# Side-chain changes in a minibinder against a PaaI family thioesterase

The binder covers a surface near the amino terminus of a PaaI family thioesterase from an unclassified Pseudomonas. Here a helix bearing charged side chains leads into a partly hydrophobic loop, followed by another helical stretch and part of a β-sheet.

Target sequence: MKNNLFWKTMEGLRPLPNVAQLLGWKLVKHEQRTREIFVEFDASSALTKPVGKIQGGMLTAMLDDCMGPAIYALLEQHEIALTTKMATCFLRPASPGRITGIGKMQRRCGDTCYTRGELKDSMGRTLATATARYKIIDLAPRNPVEA

Starting design, a 94-residue minibinder: SEEEDKEVDRLLAIPGAGPVKDPRVKRALRIAYRRLKEYGITDPEQMANRLYSYNMKFRIYLRQGMSMEELEKKAEERVERAVKLLREEEEEES

Binder helix 3 initially reaches from the backbone of target Met10 and the adjoining loop to target Trp25, Lys26 and Glu40 in the sheet, while helix 4 forms salt bridges with target Lys8 and Glu11. All structures, and every gain, loss or neutral effect, are computational estimates rather than measurements.

Each step alters the working design, the best so far, and is compared with it. Residues belong to the binder unless marked as the target's.

## Lysine in place of Met56, leucine in place of Ile60, arginine in place of Ala82

Together these changes are predicted to impair binding severely. Met56 rests against target Trp25 and Lys26, whereas Ile60 and Ala82 only graze the target. The variant cannot be placed reliably. New charge in these nonpolar positions may be costly, but no single change can be blamed.

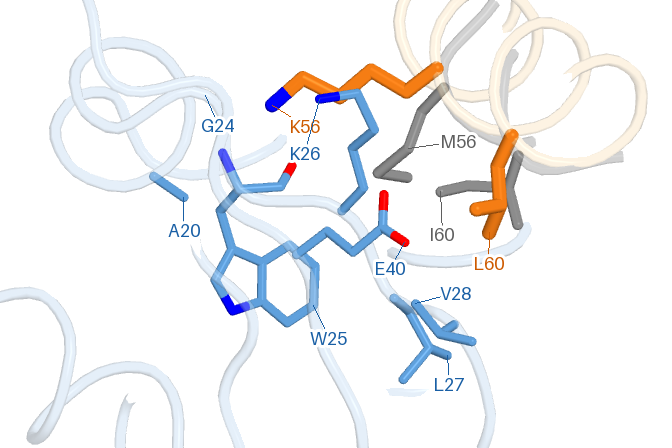
Lysine and leucine in place of Met56 and Ile60, overlaid on the earlier pose near target Trp25 and Lys26, with old side chains gray, new ones orange and target residues blue. These views use one predicted model apiece and draw its polar contacts as dashes; some don't hold up in repeat predictions, and the text doesn't count them.

## Glutamine in place of Arg59

Computed binding goes up, and the working design takes on Gln59. The arginine, on helix 3, has no lasting target contact, while glutamine brushes target Lys26. A neutral amide plausibly suits this lysine's surroundings better than another positive charge.

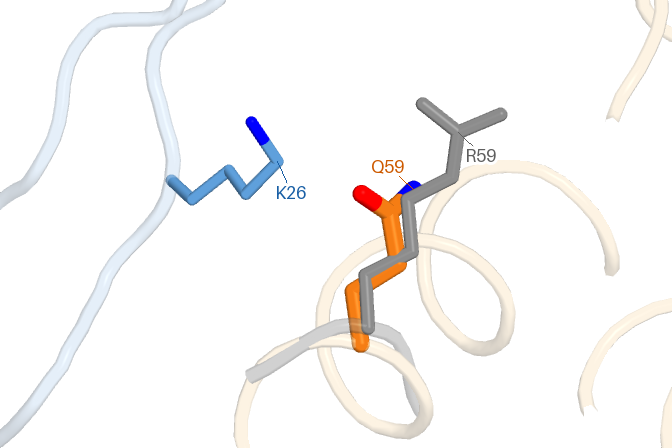
Glutamine in place of Arg59, beside target Lys26.

## Glutamate in place of Tyr52, tyrosine in place of Arg63, glycine in place of Glu89

This variant scores far below the working design. Tyr52 lies against target Leu16 and Gln21, Arg63 pairs with target Glu40, and Glu89 with target Lys8. Removing an aromatic contact and these salt bridges at once may explain why no dependable binding mode emerges.

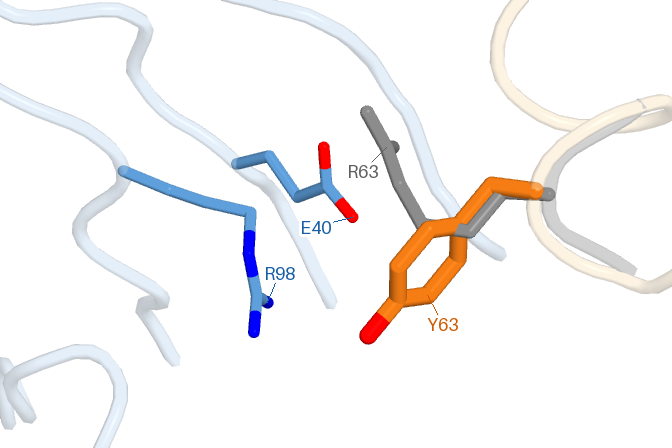
Tyrosine in place of Arg63, overlaid on the earlier pose near target Glu40 and Arg98.

## Valine in place of Ile60

Predicted binding is essentially unchanged, and Ile60 stays. Isoleucine meets target Lys26, Val28 and Glu40, while the shorter valine retains only the lysine, suggesting that the extra reach adds little.

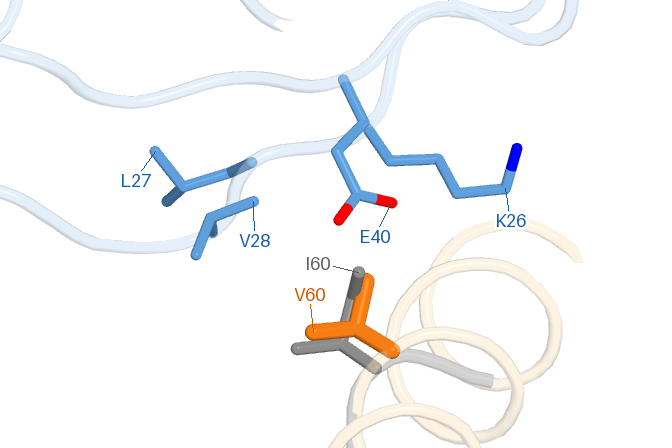
Valine in place of Ile60, near target Lys26, Val28 and Glu40.

## Leucine in place of Ile60, phenylalanine in place of Leu85, glycine in place of Glu89

Computed binding goes down sharply. The step disturbs Ile60 on the target's sheet, Leu85 against target Glu11 and Leu13, and the salt bridge from Glu89 to target Lys8. The variant's placement is too uncertain to show which matters most.

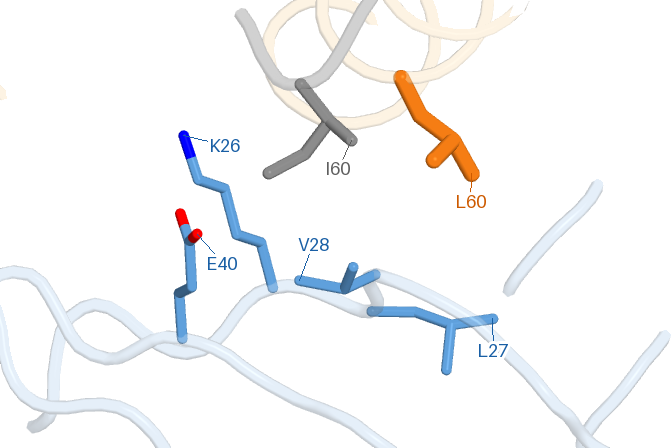
Leucine in place of Ile60, near target Lys26 and Val28.

## Tyrosine in place of Asn49 and Leu85, aspartate in place of Tyr54

The combination underperforms in silico. Tyr49 still meets target Arg14 and Pro15, but Asp54 and Tyr85 lose touch with target Glu11. Although Arg78 gains a hydrogen bond to that glutamate's backbone, Ser53 loses its bond to target Met10, and Arg50 and Met56 leave target Gly12 and Trp25. Helix 3 may therefore sit less snugly.

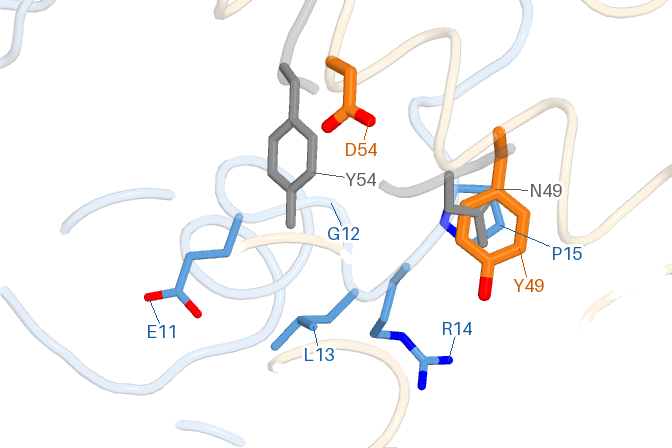
Tyrosine and aspartate in place of Asn49 and Tyr54, along target Glu11 to Pro15.

## Tyrosine in place of Ile60

Predicted binding is much weaker with this single change. Isoleucine fits against target Lys26, Val28 and Glu40, whereas tyrosine yields no trustworthy arrangement of the complex. Since valine is tolerated, the ring is probably too bulky for the site.

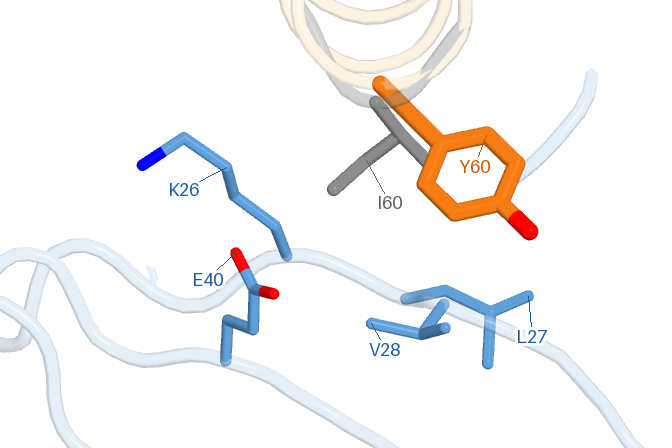
Tyrosine in place of Ile60, near target Lys26, Val28 and Glu40.

## Serine in place of Glu2, leucine in place of Pro15 and Arg50

This variant outperforms the working design in silico by a wide margin, and all three changes are carried forward. On helix 1, position 2 remains out of contact and Leu15 now grazes target Gln21, which Ile14 releases. Leu50 lies on target Gly12, as arginine does. Elsewhere, Leu86 settles against target Leu13, and Glu89 gains a salt bridge with target Arg14. Leucine at position 50 may suit this partly hydrophobic, arginine-bearing loop, but its contribution is not isolated.

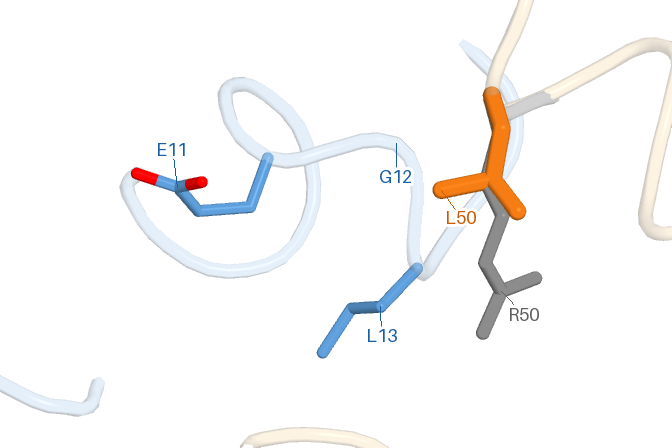
Leucine in place of Arg50, beside target Glu11, Gly12 and Leu13.

## Valine in place of Ile60, revisited

In the new background, computed binding again holds level, so Ile60 remains. Both side chains contact target Lys26 and Val28, and with valine, Gln59 leans more closely on the lysine. Either β-branched residue seems adequate.

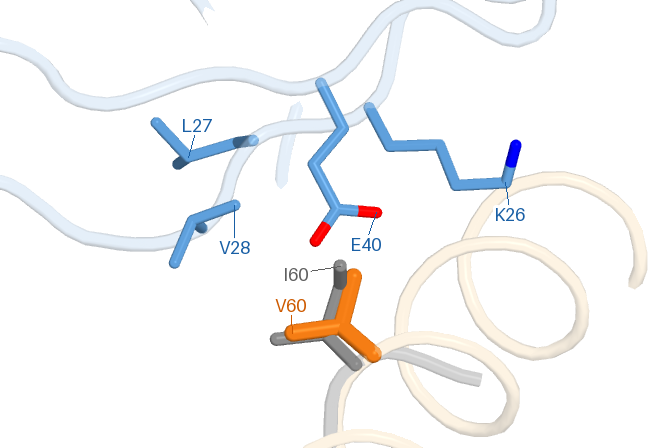
Valine in place of Ile60, near target Lys26 and Val28.

## Aspartate in place of Leu15, glutamine in place of Arg78, valine in place of Leu85

The result scores far below the working design. Gln78 gives up arginine's salt bridge with target Glu11, Val85 reaches only target Leu13, and Glu89 parts from target Arg14. A backbone hydrogen bond from Asp15 to target Gln21 and a salt bridge from Lys57 to target Glu11 apparently do not compensate.

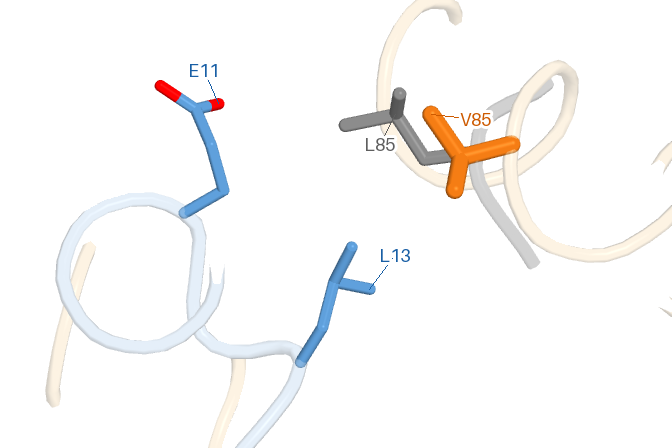
Valine in place of Leu85, beside target Glu11 and Leu13.

## Glycine in place of Leu15, phenylalanine in place of Leu50, isoleucine in place of Met56

These changes are predicted to impair binding. Phe50 spreads from target Gly12 onto its two neighbors, and Glu89 gains packing, but Ile56 lacks methionine's contact with target Trp25. That loss, or the flexibility of Gly15, which still skims target Gln21, may outweigh the added surface.

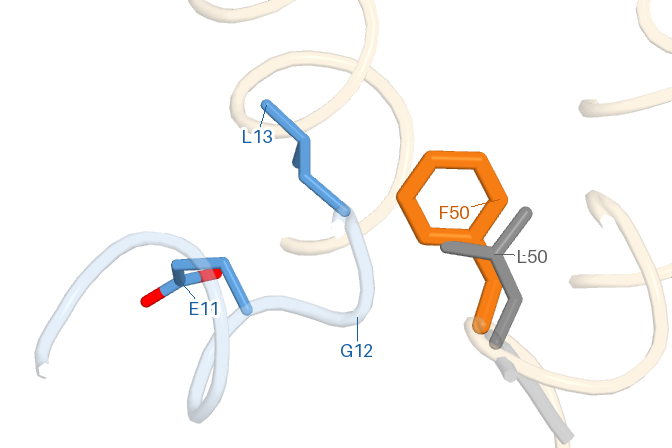
Phenylalanine in place of Leu50, beside target Glu11, Gly12 and Leu13.

## Histidine in place of Leu50, leucine in place of Ala82, tyrosine in place of Glu89

Computed binding goes down steeply. In the working design, Leu50 covers target Gly12, Ala82 just reaches target Leu13, and Glu89 pairs with target Lys8 and Arg14. The variant has no reliable placement, possibly because of lost charge pairing and crowding at the loop.

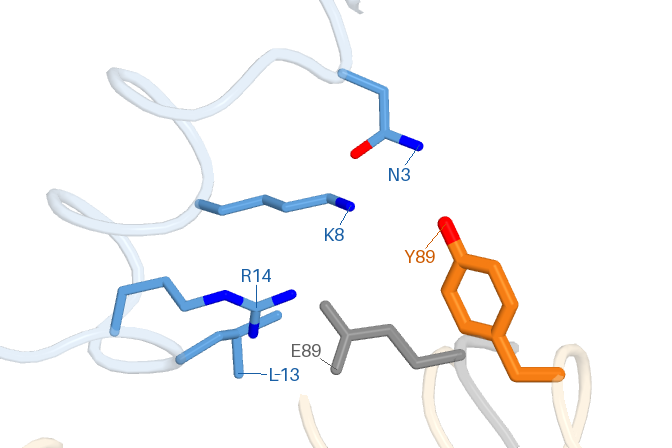
Tyrosine in place of Glu89, overlaid on the earlier pose near target Lys8, Leu13 and Arg14.

## Tryptophan in place of Gln59

Predicted binding is weaker. Glutamine's light touch on target Lys26 disappears, and the indole finds no lasting partner on the target. So small a difference in contacts does not fully explain the result.

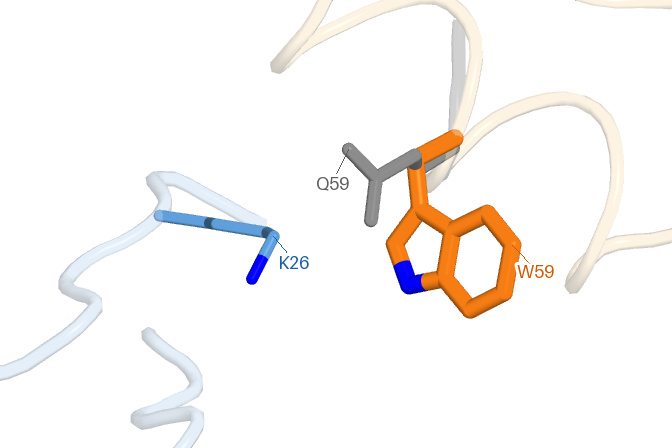
Tryptophan in place of Gln59, near target Lys26.

## Lysine in place of Glu80

The charge reversal scores about level with the working design and is not kept. Neither side chain at this helix 4 position engages the target, which probably accounts for the tolerance.

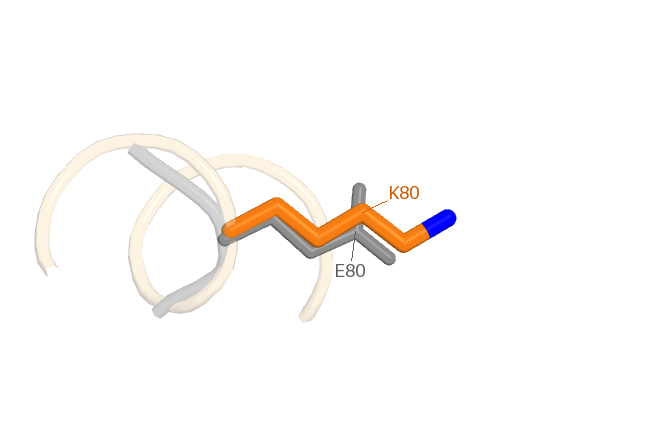
Lysine in place of Glu80, with no target residue close enough to draw.

## Histidine in place of Asn49

On its own, this change is predicted to impair binding greatly. Asparagine sits against target Arg14 and Pro15, while histidine keeps only the proline. The ring may fit the loop poorly, although size alone is an unlikely reason, since tyrosine preserves both contacts in an earlier step.

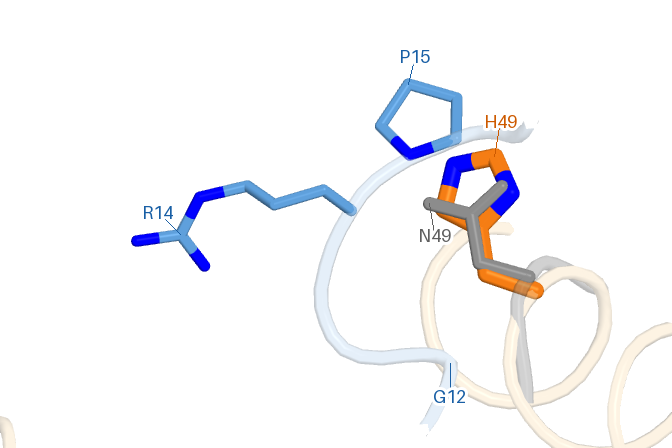
Histidine in place of Asn49, beside target Arg14 and Pro15.

## Phenylalanine in place of Leu50, glutamate in place of Gln59, lysine in place of Glu89

In silico, this variant underperforms badly. Phe50 again broadens its contact with the loop, and Glu59 forms a salt bridge with target Lys26, but Lys89 loses glutamate's pairing with target Lys8 and Arg14. Positive charge facing those basic residues is a likely cost, though it is not tested alone.

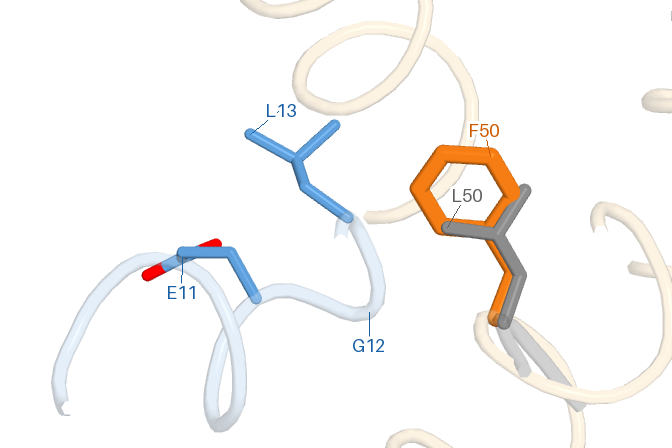
Phenylalanine in place of Leu50, along target Glu11 to Leu13.

## Glycine in place of Ser53, leucine in place of Arg78, isoleucine in place of Glu89

Predicted binding is far weaker. Gly53 lacks serine's hydrogen bond to the backbone of target Met10, Leu78 leaves target Glu11, and Ile89 trades salt bridges for a glancing contact with target Leu13. A new hydrogen bond from Gln46 to the backbone of target Gly12 seems insufficient to replace these polar anchors.

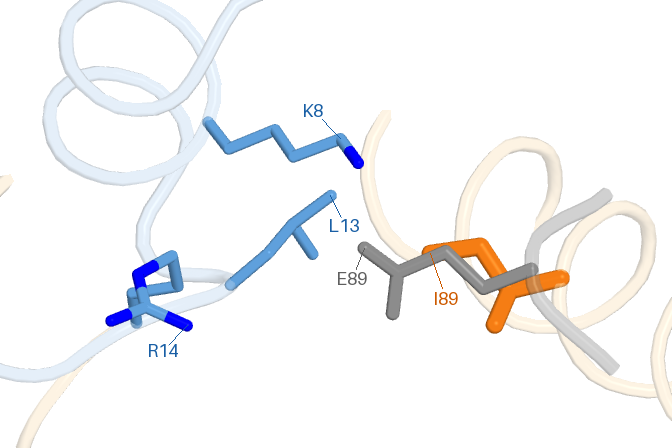
Isoleucine in place of Glu89, near target Lys8, Leu13 and Arg14.

## The final design and what the predictions favor

The best design overall has serine in place of Glu2, leucine in place of Pro15 and Arg50, and glutamine in place of Arg59. Its predicted binding is far stronger than that of the starting design, and its interface is modelled with confidence.

Final design: SSEEDKEVDRLLAILGAGPVKDPRVKRALRIAYRRLKEYGITDPEQMANLLYSYNMKFQIYLRQGMSMEELEKKAEERVERAVKLLREEEEEES

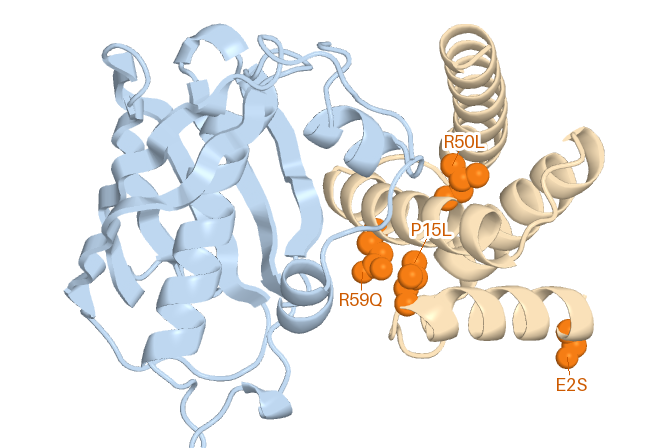
The final complex, with the target pale blue, the binder pale orange and side chains that differ from the start as orange spheres.

Along the target's loop, the predictions favor asparagine at position 49 and, on evidence from combined changes, leucine at 50. Ser53 and Lys57 supply hydrogen bonds to the backbone of target Met10, and Tyr52 offers an aromatic surface to target Leu16 and Gln21. Toward the sheet, the preferred residues are a flexible methionine at 56, neutral glutamine at 59 and compact isoleucine or valine at 60, with Arg63 opposite target Glu40.

On helix 4, the predictions favor complementary charges around a hydrophobic patch: Arg78 and Arg81 for target Glu11, Leu85 and Leu86 for target Leu13, and Glu89 for target Lys8 and Arg14. Every variant lacking Arg78 or Glu89 scores far lower, although each carries other changes too.

The clearest choices to avoid, each tested alone, are histidine at 49, tryptophan at 59 and tyrosine at 60. At these positions, the predictions favor modest side chains over rings.